The target is a sugar phosphate isomerase/epimerase from Desulfovibrionaceae, and the binder is a 90-residue minibinder.

Target sequence: MPHNYISTKPGGSSSASGGDREKSAHTRPISVQAVQEKWNVRFPFTLAAPSFVLPAGAAENSLFLADYFPEIALLFFETEACLAYTETDLPAHLADLACSWNVHLPLDLRWEDGLDATWQKIDGLLNKAAYLSPHAYVLHPPTQPDMLVPLAARLRDKGVDPAMFLVENIGQCSLTPIWEQVVEGGYSACLDIGHILAYGQHDVLDLPGIWERTRMLHVYGAERRMKHWPLTELDAQGQEILCTMLEKVSDVTVTLELFDQTELFDSLDLLGQWISRWGNNK

Starting binder: MDDLDDITEEEVESRIQNFIRTLPRLLKRFQQNQENGDDDDDDELLQIMQIILQKLRQLLQRFGHKFSGGNYDEDKQEVDDLEEEVEGLE

Predicted complex (target, then binder):
């Protein structure tokens, strides 16, 4: 994915390329609190950023992000690598950071190996992250949705409330066809607006109890060609849907799911601007 | 966050190797999905692989001059090979 990450500028010059034309587009990192002050808004949600916006491991990303975001989404992007994490990868002092945590479980869980094998991977990953006291774990739907209810039983046996697992709509599996299993298992939901728009999943917004069960939104501008694009790519229809979703949820995390520093902070600033504008139109 | 200009060669190599170790497993998972006709997580896997490749390119482009021996050429070749494989999936 092409990134506007400032670290890719040769020589790091801030004025080398024609000064003040349109090249002041890159937003210097400013915190969520500073964005709220800039736009005179108070976000009614907790903003999170993923632990992979720098070309670095999760620890260095987290140390960087904790200065700017009240929550970090610890991304476990690949199961075996994350199970092999050591103290070097996830040092104990991350627990001292002044932020909350959620965990995005890996995309490559192998449900076809059966629930027992997959559970052992999930259990190990929960153990890896436990010292951070995450309040939520994002789960992509199992390829066999009938595993959701038995998985919830495994969570309860471990002492984990299934409501801490947020089942996410993805391109291959919307929430609509699995909603009965999500409700029966006692899960929560994560709504990804980019997947709704890219894959025609708008009917999830009408599911019974969806707003009470939604504890997280994944927000970015678009998913095209399997890439997340920054908020500048969210069109008028998407902005209307985002505004509606934000009005309907309460006490949620909003993760800006962008994996480049420049795109993250440009999108954070734009989100502040939009929320200010939307509040003025009420 | 700084531009990482003070990073040592050893630290750059360590970051490159951490990212490189992840890609073969994701590639194998993607290839297994294609062979089995199961594409349930292909989009997410491809997205992660592209992000990792971009970070590898950033490290090589910005800090390749810090390498004092053949490590740069070996790392660059491995990244080029991995990038070609991923681009062939797109």
């Amino acid at each position: 994915m092409p990134h506007n990450y400032i670290s890719t500028k040769p020589g790091g010059s801030s004025s080398a390329s024609g000064g003040d034309r349109e090249k002041s587009a890159h937003t210097r990192p400013i915190s969520v609190q500073a964005v709220q002050e800039k736009w005179n808004v108070r976000f009614p949600f907790t903003l999170a950023a993923p632990s992979f916006v720098l070309p670095a491991g999760a620890a260095e990303n987290s140390l960087f992000l904790a200065d700017y975001f009240p929550e970090i989404a610890l991304l476990f992007f690949e199961t075996e690598a994350c199970l092999a994490y050591t103290e070097t990868d996830l040092p104990a002092h991350l627990a001292d950071l002044a932020c909350s945590w959620n965990v995005h479980l890996p995309l490559d869980l192998r449900w076809e190996d059966g629930l027992d094998a997959t559970w052992q991977k999930i259990d190990g990953l929960l153990n890896k992250a436990a010292y951070l006291s995450p309040h939520a774990y994002v789960l992509h739907p199992p390829t066999q949705p009938d595993m959701l209810v038995p998985l919830a039983a495994r969570l309860r046996d471990k002492g984990v409330d299934p409501a801490m697992f947020l089942v996410e709509n993805i391109g291959q599996c919307s929430l609509t066809p699995i909603w009965e299993q999500v409700v029966e298992g006692g899960y929560s939901a994560c709504l990804d607006i980019g997947h709704i728009l890219a894959y025609g999943q708008h009917d999830v917004l009408d599911l019974p109890g969806i707003w009470e069960r939604t504890r997280m939104l994944h927000v970015y501008g678009a998913e095209r060609r399997m890439k997340h694009w920054p908020l500048t790519e969210l069109d008028a229809q998407g902005q209307e849907i985002l505004c509606t979703m934000l009005e309907k949820v309460s006490d949620v995390t909003v993760t800006l799911e962008l994996f480049d520093q420049t795109e993250l902070f440009d999108s954070l600033d734009l989100l502040g601007q939009w929320i200010s504008r939307w509040g003025n139109n009420k | 966050m700084d531009d990482l200009d003070d990073i040592t060669e050893e630290e750059v190599e360590s970051r490159i190797q951490n990212f490189i170790r992840t890609l073969p497993r994701l590639l194998k998972r993607f290839q297994q999905n294609q062979e089995n006709g199961d594409d349930d997580d292909d989009d997410e896997l491809l997205q992660i692989m592209q992000i990792i490749l971009q970070k590898l390119r950033q490290l090589l482009q910005r800090f390749g001059h810090k390498f004092s021996g053949g490590n740069y050429d070996e790392d660059k070749q491995e990244v080029d090979d991995l990038e070609e494989e991923v681009e062939g999936l797109e």

The structures and binding outcomes below are all computed estimates from predicted interfaces; none has been measured.

The first round makes three swaps in the starting binder, our first reference: D39T, D41N and I51V. D39, in the loop between the helices, only grazes the target's Q172. D41, at the start of helix 2, brushes target D108, and I51, further along that helix, packs against target F52 and F259. The D39T, D41N, I51V variant is predicted to show far stronger binding than the reference, so all three swaps are carried forward. N41 now hydrogen-bonds to target H140, while V51 keeps both aromatic neighbours and T39 changes little. The pose also shifts, and I48 loses its packing on target L107. Trading a charge for a neutral polar group at 41 may help, but the three swaps can't be separated.

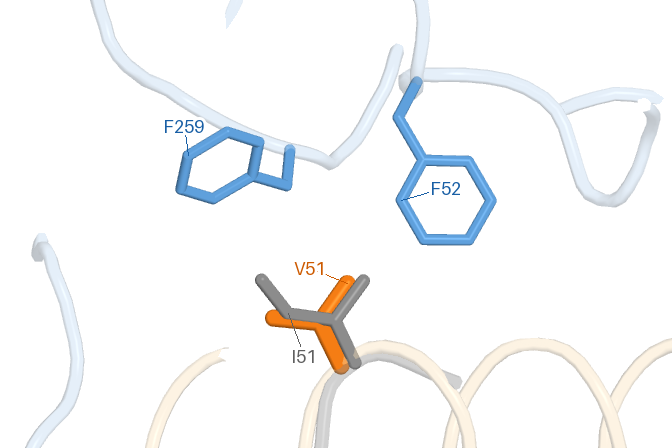
I51V beside target F52 and F259, with the old side chain gray, the new one orange and the target's residues blue. Only one of the repeated predictions is pictured each time, with dashes for its possible hydrogen bonds; the discussion ignores those that don't recur across predictions.

Next come L46F, K55S and Q58G, all on helix 2. L46 packs on target M226. K55 lies along F52, L54 and P55 of the target and hydrogen-bonds to the backbone of V53 and F259, while Q58 lightly touches P55 and D260. Once L46F, K55S and Q58G are made, the interaction with the target is predicted to be weakened, and the reference stays. F46 still reaches M226, but S55 keeps only P55. A likely factor is that serine is too short to replace lysine's contacts, though the pose also moves and F19 loses P55 and A56.

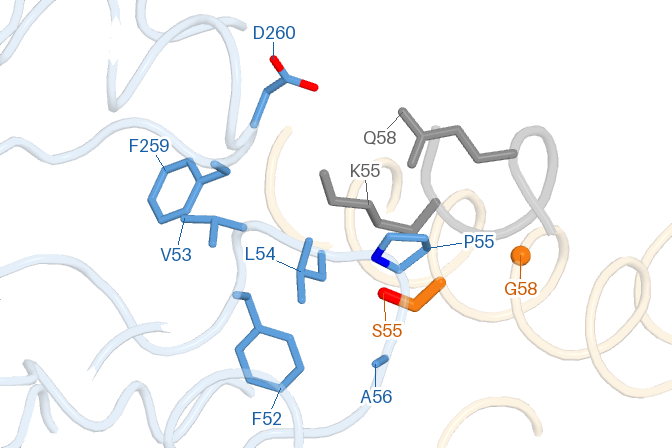
K55S and Q58G near target F52, V53, L54, P55, A56, F259 and D260.

A single swap follows: L59Y, late in helix 2, where L59 packs on target P55. Introducing L59Y into the binder is expected to lower its affinity for the target by a wide margin, so L59 stays. Y59 actually gains contacts, packing on P55 and A56 and hydrogen-bonding to the backbone of P55. Meanwhile F19, on helix 1, loses its own packing on those same two residues. The larger ring may be crowding F19 out.

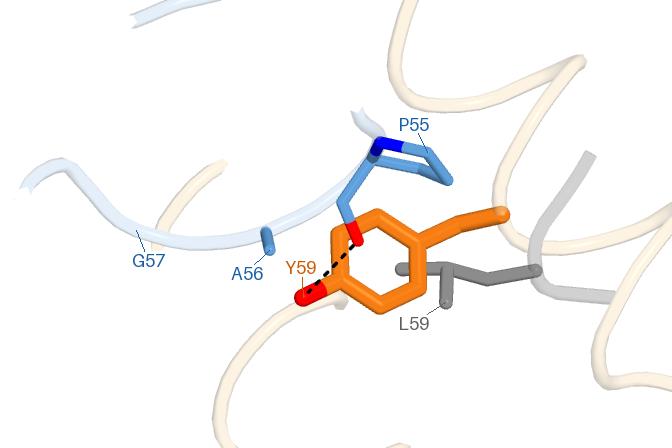
L59Y near target P55, A56 and G57.

The next round combines D3E, D40R and E44V. D3, in the N-terminal loop, has no steady contact. D40, in the loop before helix 2, packs on target Q172. E44, on helix 2, hydrogen-bonds to target H140 and H195, although the target's acidic E168 and E223 are also close. What D3E, D40R and E44V do to binding is, by prediction, weaken it greatly; none is kept. R40 packs on T143 and its backbone hydrogen-bonds to Q172, while V44 packs on L107 but gives up both histidines. Losing that polar pairing may matter, but the pose shifts and no single swap can be blamed.

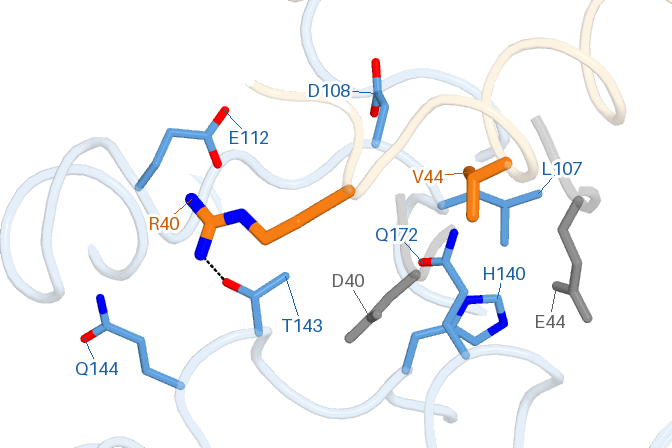
E44V and D40R near target L107, D108, E112, H140, T143, Q144 and Q172.

Now M1I, F19E and Q58N are tried together. M1 packs on target P10, F19 sits against F52, P55 and A56, and Q58 grazes P55 and D260. The M1I, F19E, Q58N variant is predicted to show far weaker binding than the reference, which stands. The model can't place this variant reliably, so its new contacts can't be read. Putting a negative charge where F19 met a largely nonpolar patch is a plausible cause, but not an isolated one.

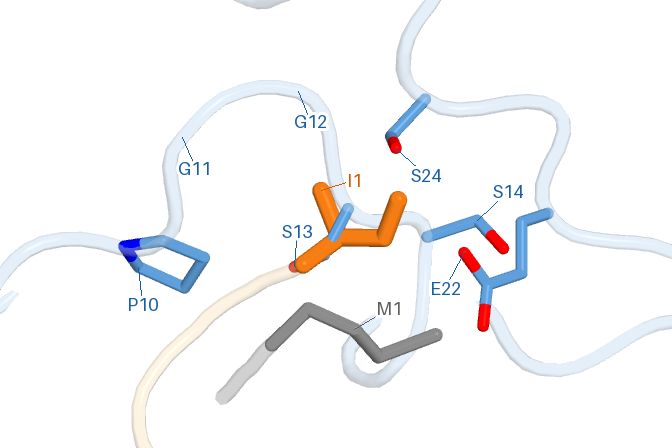
M1I, laid onto the reference's pose, near target P10, G11, G12, S13, S14, E22 and S24.

Position 19 changes again in F19Q, K55F and Q58L. The old F19 packs on target F52, P55 and A56; K55 and Q58 have the contacts described earlier. Once F19Q, K55F and Q58L are made, the interaction with the target is predicted to be severely undermined, and the reference is unchanged. Again the model gives no dependable placement. Polar glutamine may suit the nonpolar patch poorly, and phenylalanine can't supply lysine's side-chain hydrogen bonds; the round doesn't say which matters more.

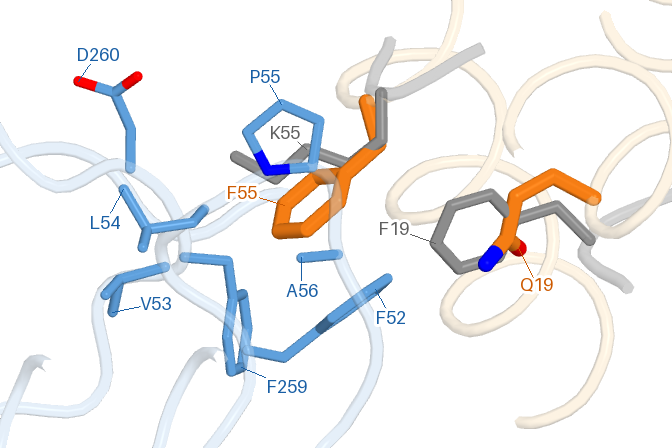
K55F and F19Q near target F52, V53, L54, P55, A56, F259 and D260.

Another trio is L4F, N41Q and Q47E. L4, in the N-terminal loop, grazes target E60, and N41 hydrogen-bonds to H140. Q47, on helix 2, packs on M226, K227 and H228 and hydrogen-bonds to H228. Introducing L4F, N41Q and Q47E is expected to lower the binder's affinity for the target, so the reference stays. F4 now packs on P55, but Q41 loses its hydrogen bond. E47 keeps the bonds to H228 yet sits near target E223, where two negative charges probably repel.

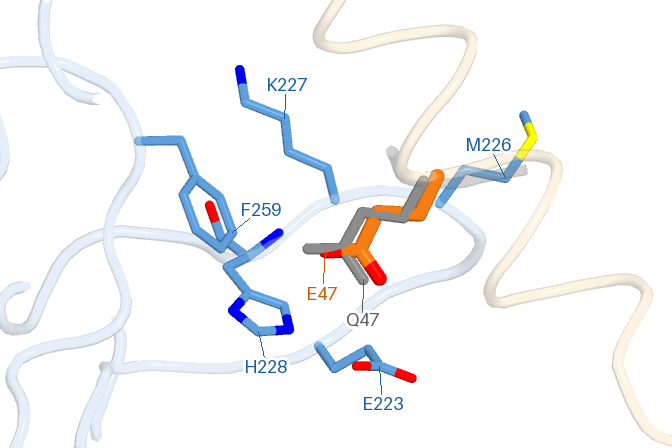
Q47E near target E223, M226, K227, H228 and F259.

Two helix 2 residues change next, L46M and L59V. L46 packs on target M226 and L59 on P55. What L46M and L59V do to binding is, by prediction, weaken it, and neither is kept. Both new side chains hold the same contacts, and R21 even gains a salt bridge with target D89. The listed contacts don't explain the loss.

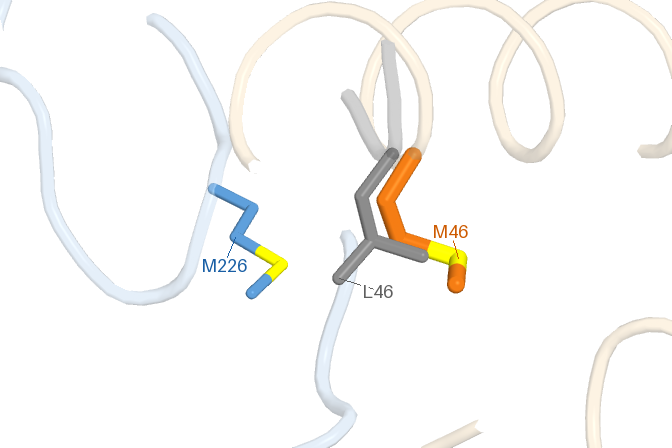
L46M near target M226.

R29F is tested alone. On helix 1, R29 packs on target D108 and R110, hydrogen-bonds to the backbone of L109 and forms a salt bridge with E112. The R29F variant is predicted to show weaker binding than the reference, so R29 remains. F29 still packs on D108 and R110, but the salt bridge and hydrogen bond are gone. An uncharged ring probably can't make up for them.

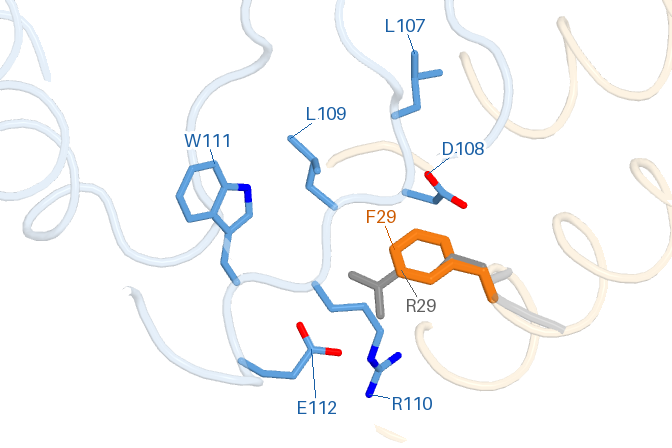
R29F near target L107, D108, L109, R110, W111 and E112.

Position 47 returns in a single swap, Q47I. Q47 packs on target M226, K227 and H228 and hydrogen-bonds to H228. Once Q47I is made, the interaction with the target is predicted to be strengthened, and I47 joins the reference. It packs on E223, M226 and H228 and forms no hydrogen bonds. Nonpolar packing seems to be worth more here than the polar contacts it replaces.

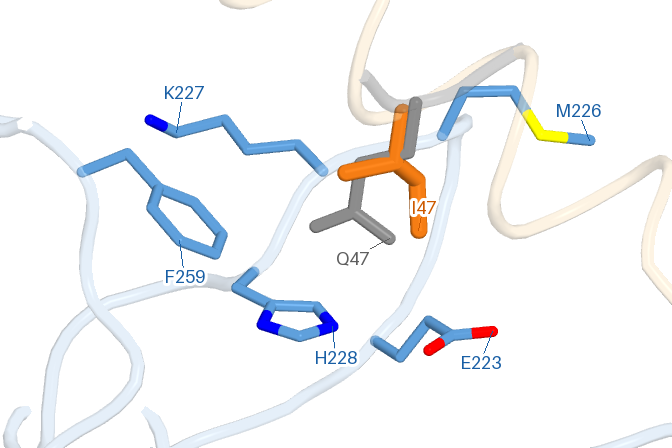
Q47I near target E223, M226, K227, H228 and F259.

The new reference is then given F19A, R29K and I52F. F19 packs on target F52, P55 and A56. R29 has its contacts with D108, L109, R110 and E112, and I52, on helix 2, packs on F52. Introducing F19A, R29K and I52F is expected to lower the binder's affinity for the target sharply; all three are dropped. A19 has no steady contact, and K29 keeps D108 but loses the salt bridge and backbone bonds. F52 of the binder does add packing on target F77. Alanine is probably too small to fill F19's place, though R29K may share the blame.

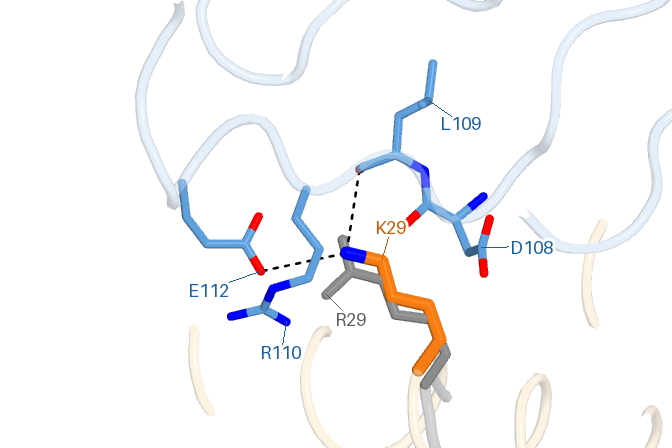
R29K near target D108, L109, R110 and E112.

T22V and H65Y come as a pair. T22, on helix 1, and H65, near the end of helix 2, both lack steady target contacts. What T22V and H65Y do to binding is, by prediction, strengthen it, and both are carried forward. V22 now packs on target E78, and L4 gains packing on P55, while Y65 still touches nothing steadily. Valine's less polar side chain may favor the packing, but H65Y can't be ruled out as a contributor.

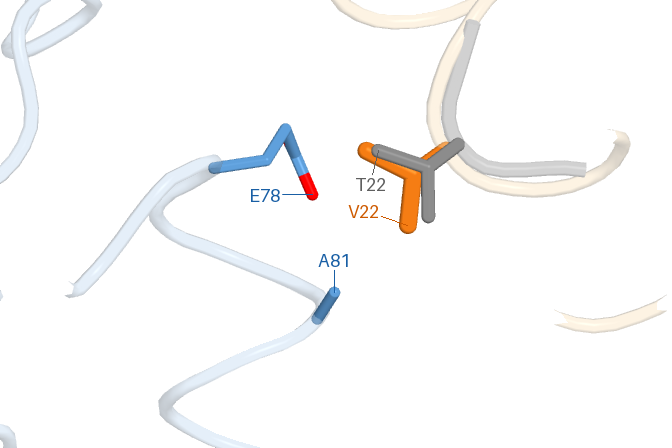
T22V near target E78 and A81.

D40A is another lone swap, at the loop residue that packs on target Q172. The D40A variant is predicted to show binding on par with the reference, which keeps D40. A40 only grazes I170 and Q172, so the lost packing was probably worth little.

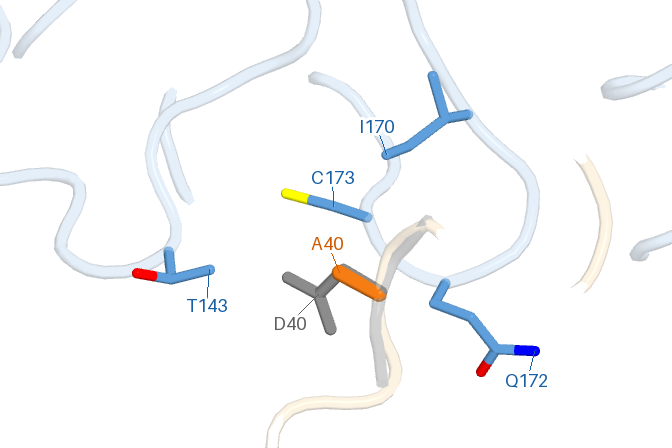
D40A near target T143, I170, Q172 and C173.

R29K reappears, now with K55Q. R29 has its salt bridge to target E112 and bonds to the backbone of D108 and L109; K55 packs on F52, L54 and P55 and bonds to the backbone of V53 and F259. Once R29K and K55Q are made, the interaction with the target is predicted to be badly undermined, and the reference holds. K29 keeps only its packing on D108, still near the like-charged R110. Q55 loses L54 and the bond to V53. Both replacements make fewer contacts, which may explain the drop, but their shares are unknown.

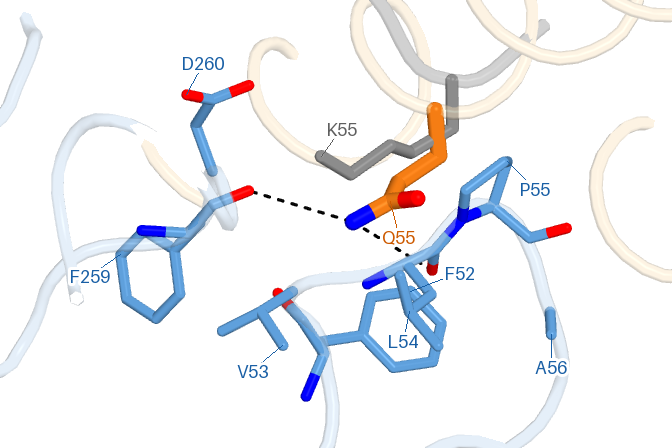
K55Q near target F52, V53, L54, P55, A56, F259 and D260.

The next pair is D5Y and R29N. D5, in the N-terminal loop, has no steady contact, while R29 has the network just described. Introducing D5Y and R29N is expected to lower the binder's affinity for the target, and neither is kept. Y5 remains without steady contact. N29 packs on and hydrogen-bonds to D108 but no longer reaches E112, probably because it is shorter and uncharged.

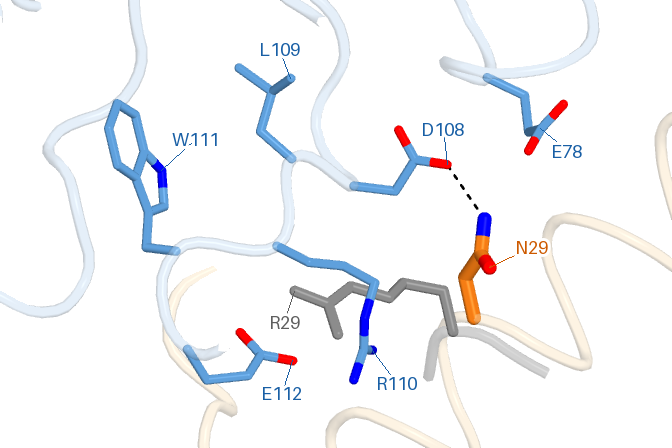
R29N near target E78, D108, L109, R110, W111 and E112.

That was the last round. The overall best is the reference carrying D39T, D41N, I51V, Q47I, T22V and H65Y, with predicted binding far stronger than the starting binder's.

Final binder: MDDLDDITEEEVESRIQNFIRVLPRLLKRFQQNQENGDTDNDDELLIIMQVILQKLRQLLQRFGYKFSGGNYDEDKQEVDDLEEEVEGLE

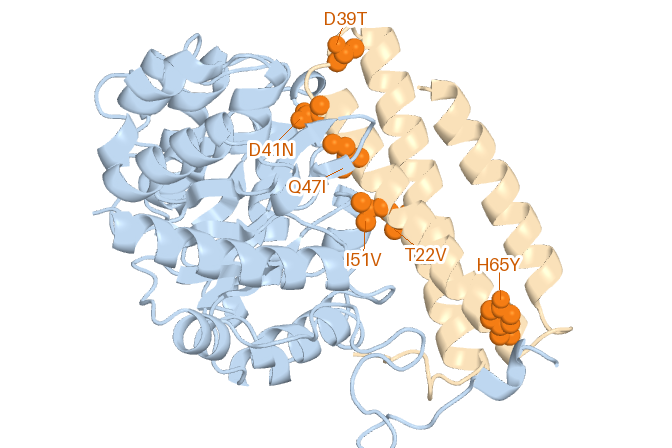
The whole final complex, with the target pale blue, the binder pale orange, and the side chains that differ from the start shown as orange spheres.

Taken together, the predictions favor a binder that meets this target with two kinds of surface. Around target F52, P55 and A56, they favor a large nonpolar residue at 19: E, Q and A all came with marked predicted losses, though always alongside other swaps. Leucine is the best choice seen at 59, where tyrosine alone brought a large predicted loss. At 47, facing M226, isoleucine is favored over glutamine, and a negative charge near E223 is best avoided.

The polar anchors seem to need length and positive charge. Arginine at 29 reaches D108, L109 and E112; F alone was predicted to weaken binding, and K and N fared no better in company. Lysine at 55 is also worth keeping, since S, F and Q all appeared in variants predicted to be weaker, though never alone. Asparagine at 41 and glutamate at 44 offer hydrogen bonds to the target's histidines, but their separate value is untested. Position 40 looks tolerant, at least of alanine.